Designing a nanobody against a TfoX N-terminal domain-containing protein

The target is a TfoX N-terminal domain-containing protein from Pseudomonadota: MPYDEKLAARIRALLSDVKDVSERKMMGGVCFMVQDRMCCSASGKGGMLVRVGPDAQRLASSEPHVTPMQMGARTMKDFVRVTAEGYRTDAALKKWIKRGLDFVAAMPSKPPARKRASAKAAPKRVPMAR

The starting nanobody, numbered sequentially along its chain, is: QVKLEESGGGLVQAGRSLRLSCAASEHTSSIFLMGWFRQAPGKERESVAVIFVLFDDTSYADSVKGRFTISRDNAKKTLYLQMNSLKPEDTAVYYCAAFDMDSYEPVSWGQGTQVTVSS

Computed backbone of the complex, before any changes:
């Protein structure tokens, strides 16, 4: 899947000392996961997504180069889109990455994100009649 | 490029259940977000339920919370909508949609399946 490789390299550098980071290629870009939760992404058409949470999203959406993430008429309340101008400098990018990291750190712990148990592993594989 | 096809609609009495399926032409694991949308006669299309494929987080319209459940089976390339305690207000054509990370509009819609809930 195409994504902005230069932005991705900058993000990797900023996350180099962060534990439990992984990357997932998706349609439209690459997601950076921290503790198995989406932190941010490098989009294929330029720009980035940052998961900041609903309060920060409301505040950040008034900043220049920032819009709420929308999919159809639905606003994805945890997320903002930042255009390249909004992270042109390393200092600006670092602030955005820190916001994403702060959100992930503030999230409640969740079970391991292994599909072996949830989708197919719902708490117990019991017949539908139960 | 992802082709989507809904099924499972029909006529059902209020209080009953239906399960909608959406078959995808490709593995859904690379799709960023999938969802169910609906359009009642004379109304605009609205989001019902969405799932972030990567981390299985879900979100529901307030009108369906506690009654509808979105899920997916990656091996079968299928998205589901379990609709319980159906109400006449749930009557609509239901559409499956897929989004990439960059697009406001879906990259793919299904053709729709009619759900009609009688009193």
């Amino acid at each position: 899947m195409p994504y902005d490789e230069k932005l991705a390299a900058r993000i990797r550098a900023l996350l180099s000392d962060v534990k439990d980071v992984s990357e997932r290629k998706m349609m439209g870009g690459v997601c950076f996961m921290v503790q198995d939760r989406m932190c941010c992404s490098a989009s294929g058409k330029g720009g980035m997504l940052v998961r900041v949470g609903p309060d920060a999203q409301r505040l950040a959406s008034s900043e220049p180069h920032v819009t709420p993430m929308q999919m159809g008429a639905r606003t994805m309340k945890d997320f903002v889109r930042v255009t390249a101008e909004g992270y042109r400098t390393d200092a600006a990018l670092k602030k955005w990455i820190k916001r994403g990291l702060d959100f992930v750190a503030a999230m409640p712990s969740k079970p391991p994100a292994r599909k072996r148990a949830s989708a197919k592993a719902a708490p117990k594989r019991v017949p539908m009649a139960r | 490029q992802v082709k989507l096809e809904e099924s499972g609609g029909g006529l059902v009495q209020a209080g009953r259940s239906l399960r909608l399926s959406c078959a995808a032409s490709e593995h859904t694991s690379s799709i960023f977000l999938m969802g169910w949308f609906r359009q009642a006669p004379g109304k605009e299309r609205e989001s019902v339920a969405v799932i972030f494929v990567l981390f299985d987080d879900t979100s529901y319209a307030d009108s369906v919370k506690g009654r509808f459940t979105i899920s997916r089976d990656n091996a079968k390339k299928t998205l589901y909508l379990q609709m319980n305690s159906l109400k006449p207000e749930d009557t609509a054509v239901y559409y499956c949609a897929a989004f990439d990370m960059d697009s406001y509009e879906p990259v793919s819609w299904g053709q729709g399946t009619q759900v009609t809930v009688s009193s």

All structures and outcomes described here are computed predictions, and none has been measured.

1. What happens when the nanobody's Phe55, in CDR2, is mutated to Trp? The prediction is essentially unchanged. Phe55 lies against the target's Met38, Arg51 and Phe79, and the larger ring keeps Met38 and Phe79 while trading Arg51 for Met33. This largely hydrophobic patch seems to accept either aromatic side chain, and the starting sequence remains the best design so far.

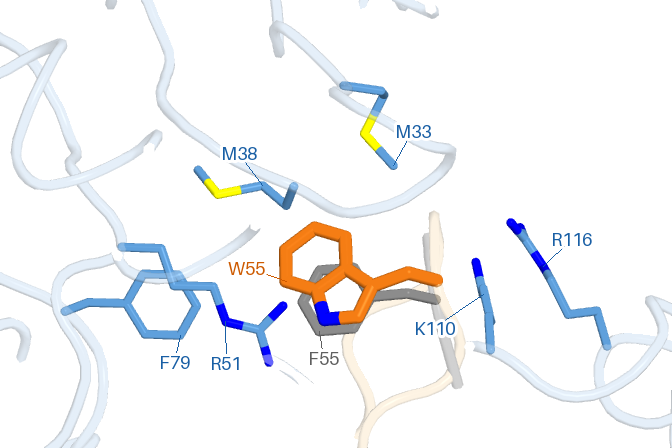
Phe55 to Trp near target Met33, Met38, Arg51 and Phe79, with the old side chain gray, the new one orange and the target's residues blue. Each close-up shows one of several predicted models, with close polar atoms joined by dashes; only those that persist from model to model count as bonds in the text.

2. How does the design fare with Ile31 to Leu in CDR1, plus Met101 to Asp and Tyr104 to Asp in CDR3? Together they give a predicted gain, and all are carried forward. Leu31 touches the target's Met27 as Ile did. Asp101 gives up methionine's contact with target Leu49 but hydrogen-bonds to Ser41 and Ser43. Asp104 loses tyrosine's backbone hydrogen bond to target Gly72, gaining one to the backbone of Gln70 and a salt bridge with Arg81. Carboxylates plausibly suit this patch of hydroxyls and positive charge, though no single mutation can be credited.

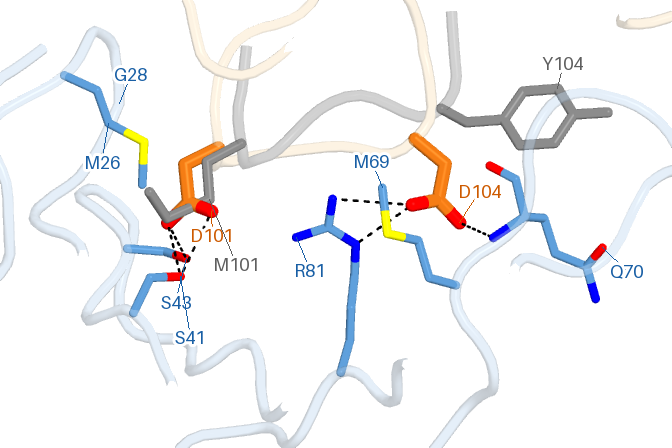
Met101 to Asp and Tyr104 to Asp, with target Ser41, Ser43, Gln70 and Arg81.

3. What does Phe52 to Tyr do in CDR2? It causes a large predicted loss and is dropped. Phe52 rests against the target's Met76 and Phe79, whereas the variant cannot be placed reliably on the target. An added hydroxyl may be unwelcome among these nonpolar neighbors, but there are no new contacts to check that against.

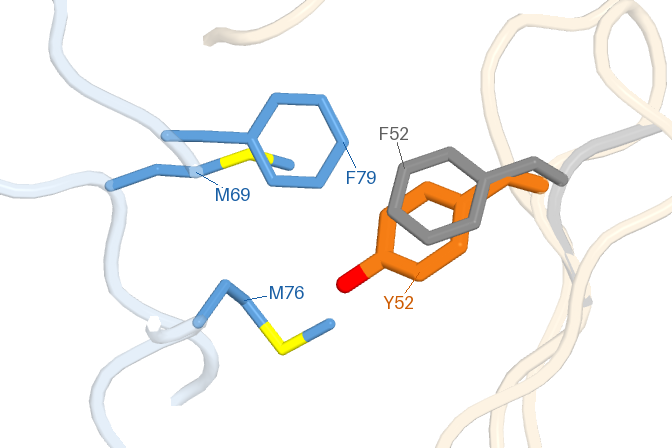
Phe52 to Tyr, overlaid on the earlier pose, with target Met69, Met76 and Phe79.

4. And if Phe52 to Tyr comes with Ser30 to Asn in CDR1 and Phe99 to Trp in CDR3? The predicted loss is again large, and none is kept. Asn30 retains serine's backbone hydrogen bond to target Met27 and adds contact with Met26. Tyr52 still meets target Met76 and Phe79, and Trp99 still meets Met71, but the nanobody's Asp101 loses its backbone bond to Met27. Tyr52 is a suspect, given the previous round, although the others may contribute.

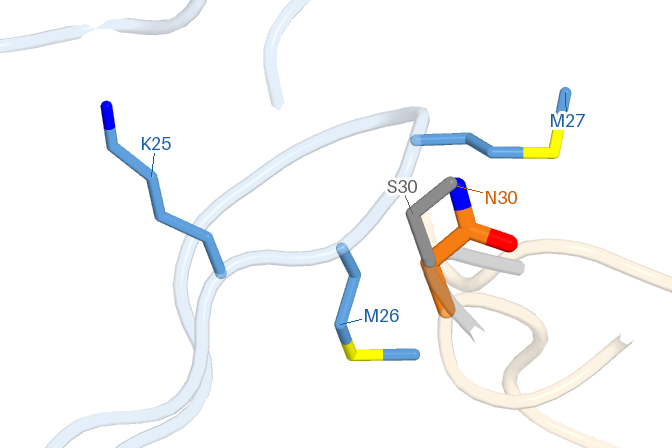
Ser30 to Asn beside target Lys25, Met26 and Met27.

5. What about Phe99 to Trp alone? This too is a large predicted loss, so Phe stays. Both rings touch the target's Met71, but with Trp the nanobody's Ser47 loses contact with that methionine, and Asp101 and Asp104 let go of a backbone bond to target Ser43 and a contact with Met69, respectively. The bulkier ring may disturb the fit around it.

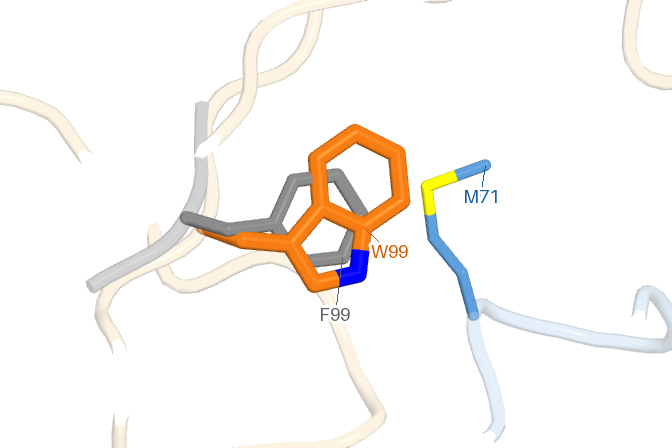
Phe99 to Trp beside target Met71.

6. Does Glu105 to Thr, in CDR3, make a difference? It brings a predicted gain and joins the best design so far. Neither side chain touches the target consistently, yet the nanobody settles into a different position. Its framework residues Arg45 and Ser47 form backbone hydrogen bonds with target Ala73 and Met71, while its Ser30 and Leu31 release target Met27. Removing a charge from an acidic loop may change how that loop sits, but the contacts do not reveal the cause.

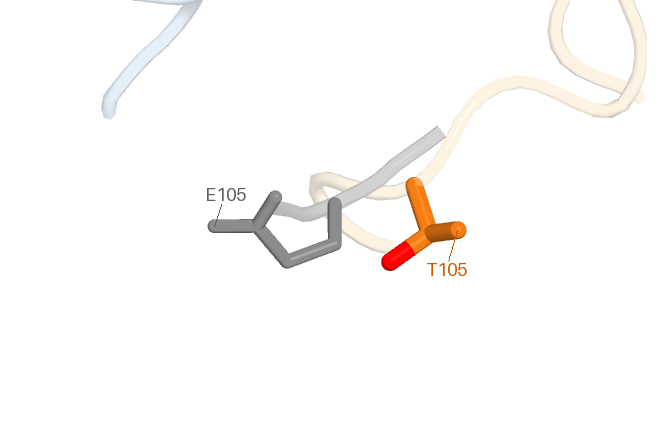
Glu105 to Thr, with no target residue close enough to be drawn.

7. What follows from Ser59 to Thr in CDR2? A large predicted loss follows, and Ser is retained. Both residues hydrogen-bond to the target's Arg74, so that bond alone cannot explain the result. The nanobody's Asp100 loses its backbone bond to target Met27 while Ser30 regains one, hinting that the extra methyl group alters the wider fit.

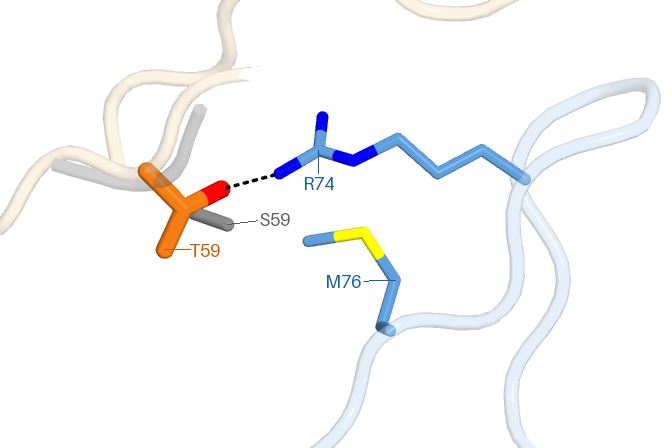
Ser59 to Thr with target Arg74 and Met76.

8. How does Ser59 to Ile compare? It is also set aside, with a large predicted loss. Isoleucine has no hydroxyl to offer target Arg74 and leans on Met76 instead. The nanobody moves, and its Arg45 and Ser47 lose their backbone bonds to target Ala73 and Met71. Thr and Ile both branch close to the backbone, which may fit poorly here.

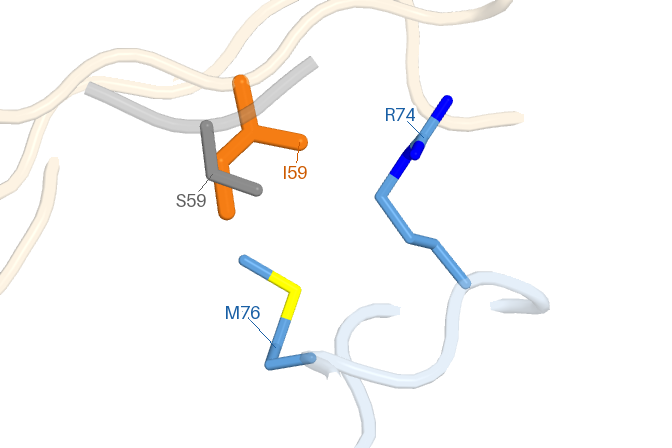
Ser59 to Ile with target Arg74 and Met76.

9. What comes of Ile51 to Asp, Phe52 to Asn and Ser59 to Ala, all in CDR2? The set is discarded after a large predicted loss. Ile51 had no regular partner on the target, but the other mutations remove the ring that met target Met76 and Phe79 and the hydroxyl that met Arg74. No dependable complex emerges, and the blame cannot be divided.

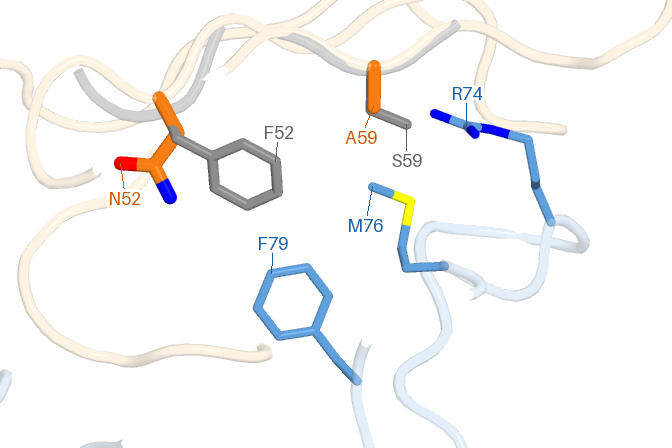
Phe52 to Asn and Ser59 to Ala, overlaid on the earlier pose, with target Arg74, Met76 and Phe79.

10. Suppose Phe32 goes to Val in CDR1, with Asp57 to Glu and Thr58 to Ala in CDR2? The result is a large predicted loss, and none carries over. Phe32 touched the target's Met26, Asp57 formed a salt bridge with its Arg51, and Thr58 had no lasting contact. Val is smaller than Phe, and Glu holds its charge farther out than Asp. Either could matter, but the variant's placement is too uncertain to tell.

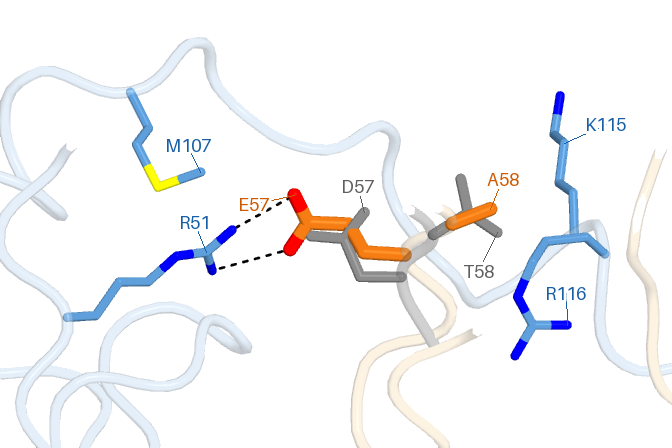
Asp57 to Glu and Thr58 to Ala, with target Arg51, Lys115 and Arg116.

11. What is the effect of Leu54 to Glu in CDR2? The design suffers a large predicted loss, so Leu remains. Leucine nestles against the target's Arg24, Met26 and Cys31, with a backbone hydrogen bond to Arg24, while the Glu variant finds no trustworthy arrangement. Despite the nearby arginine, this site probably prefers a hydrophobic side chain to a charge.

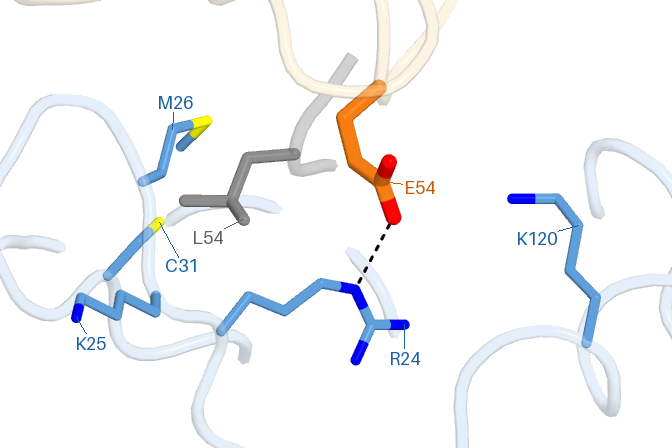
Leu54 to Glu with target Arg24, Lys25, Met26 and Cys31.

12. Where do Ile51 to Asn and Asp57 to Leu in CDR2, with Ser103 to Ala in CDR3, take the design? They lead to a large predicted loss and are abandoned. Leu57 cannot make aspartate's salt bridge with target Arg51, and Ala103 lacks the hydroxyl that bonded to target Lys45. Replacing Ile51, which does not engage the target, could also unsettle the nanobody's own fold. With no reliable complex, these remain possibilities.

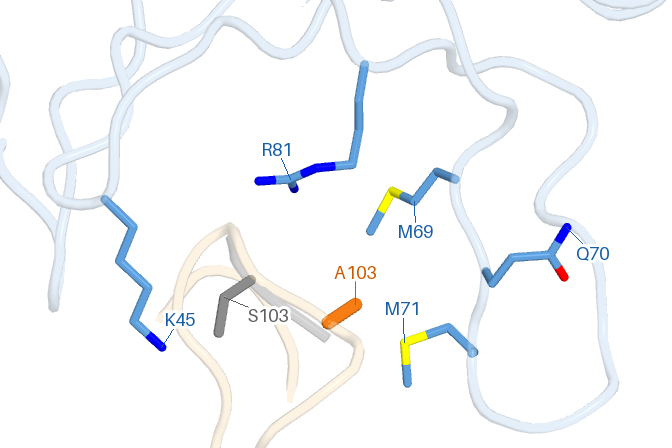
Ser103 to Ala with target Lys45, Gln70 and Arg81.

13. What about Leu33 to Ile in CDR1, with Ile51 to Trp and Thr58 to Asp in CDR2? Here the predicted loss is large, and the best design so far stands. Ile33 meets target Met71 more fully than Leu did, Trp51 stays clear of the target as Ile did, and Asp58 just brushes target Arg130. The nanobody repositions, but these contacts do not account for the loss.

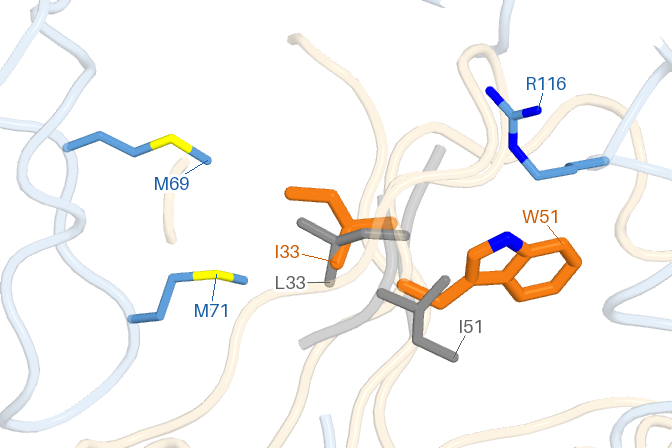
Leu33 to Ile and Ile51 to Trp, with target Met69, Met71 and Arg116.

14. How does the design respond to Leu54 to Tyr? It shows a large predicted loss, and the mutation is left behind. Tyr still touches target Arg24 and Met26 but gives up Cys31 and the backbone bond to Arg24. As the nanobody shifts, its Arg45 and Ser47 lose their bonds to target Ala73 and Met71. Taken with the Glu result, this suggests a site suited to a compact, nonpolar side chain.

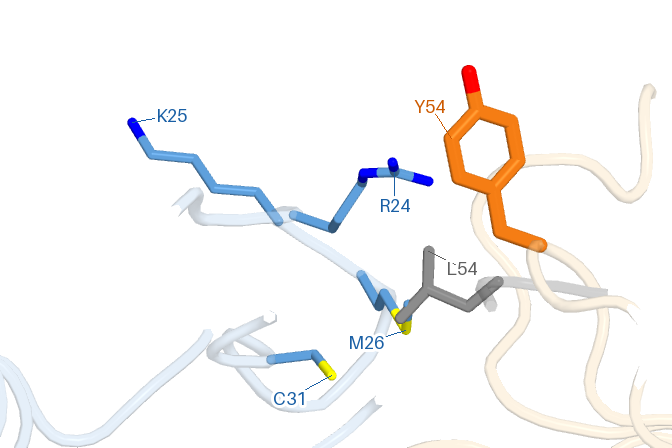
Leu54 to Tyr with target Arg24, Met26 and Cys31.

15. What happens with Phe32 to Leu and Leu33 to Val in CDR1, plus Asp100 to Leu in CDR3? They produce a large predicted loss and are not adopted. Leu32 keeps the contact with target Met26, and Val33 meets Met71, which Leu only grazed. Leu100 still touches target Met27 but lacks aspartate's backbone bond to it. The nanobody's Arg45 and Ser47 again lose their backbone bonds as it moves, though which mutation is responsible is unclear.

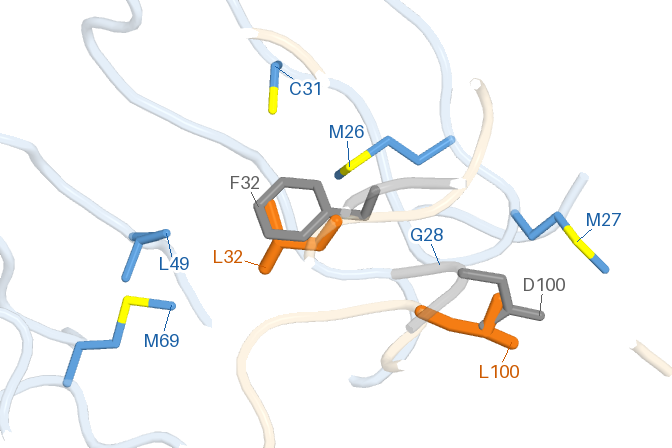
Phe32 to Leu and Asp100 to Leu, with target Met26, Met27 and Leu49.

16. What does Ser59 to Gly do? It yields a large predicted loss, leaving Ser in place. The hydrogen bond to target Arg74 disappears, the nanobody shifts, and its framework bonds to target Ala73 and Met71 go as well. Since Thr, Ile and Gly all fare poorly, the position appears to need both a hydroxyl and a small, unbranched shape.

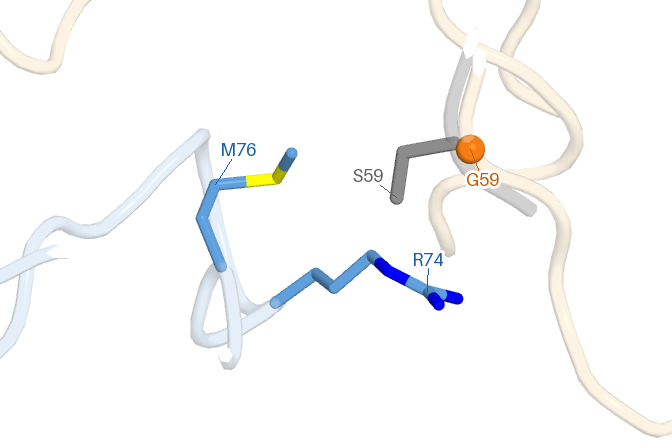
Ser59 to Gly with target Arg74 and Met76.

17. How do Asp102 to Asn, Ser103 to His and Asp104 to Glu play out in CDR3? They amount to a large predicted loss and are not kept. In the best design so far, Asp102 hydrogen-bonds to target Ser41, Ser43 and Arg81, whereas Asn102 only touches Lys45. His103 trades serine's bond to target Lys45 for one to Arg81, and Glu104 loses even aspartate's light contacts. The nanobody also moves and sheds its framework bonds to target Ala73 and Met71. Losing the Asp102 network is a plausible cause, but it is not tested separately.

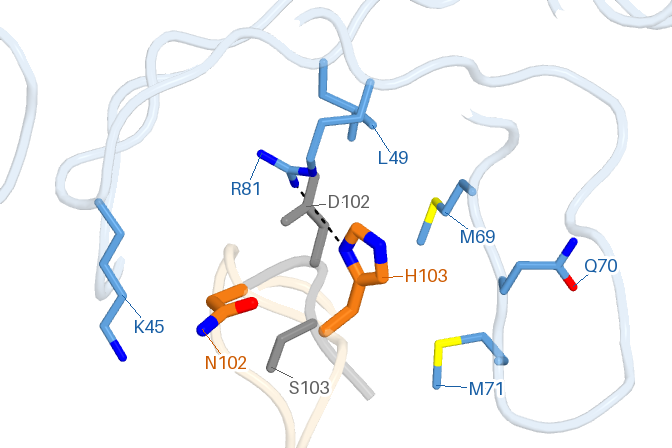
Asp102 to Asn and Ser103 to His, with the old binder overlaid on the new pose, near target Lys45, Met71 and Arg81.

The best design overall comes from round 6 and carries Ile31 to Leu, Met101 to Asp, Tyr104 to Asp and Glu105 to Thr. It is a large predicted gain over the start, with a confidently modelled interface.

Its sequence is: QVKLEESGGGLVQAGRSLRLSCAASEHTSSLFLMGWFRQAPGKERESVAVIFVLFDDTSYADSVKGRFTISRDNAKKTLYLQMNSLKPEDTAVYYCAAFDDDSDTPVSWGQGTQVTVSS

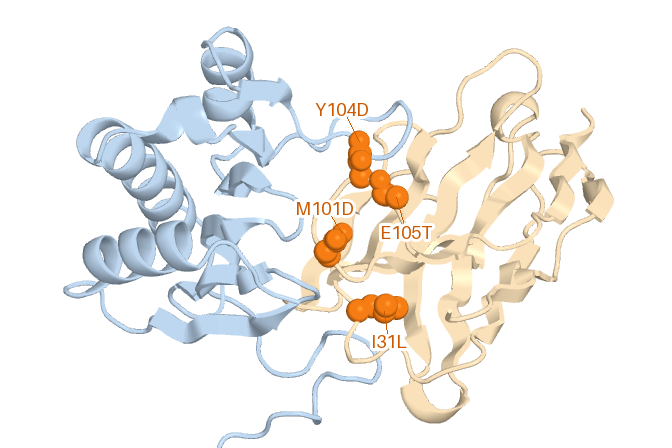
The whole final complex, with the target pale blue, the binder pale orange and side chains that differ from the start as orange spheres.

What, then, does this target want from a binder? The predictions favor nonpolar side chains against its methionine-rich surface: Phe52 against target Met76 and Phe79, Leu54 against Met26 and Cys31, Phe99 against Met71, and Phe or Trp at 55 against Met33 and Met38. The nanobody's Phe32 and Phe37 add contacts with target Met26 and Met71.

Around these, the favored design places short polar and acidic side chains. Ser59 bonds to target Arg74, and Asp57 and Asp62 pair with target Arg51 and Lys77. In the final pose, Asp101 and Ser103 engage target Lys45, while Asp102 takes over the bonds to Ser41 and Ser43. Apart from Ser59, these preferences rest on modelled contacts and combined mutations. Backbone bonds from the nanobody's Arg45, Ser47 and Asp100 to target Ala73, Met71 and Met27 complete the interface, in a pose that comes with Thr rather than Glu at 105.

The predictions argue against Tyr at 52, Glu or Tyr at 54, Trp at 99, and Thr, Ile or Gly at 59. Even a mutation that keeps its own contact can be costly, so the whole pose deserves a check after each change.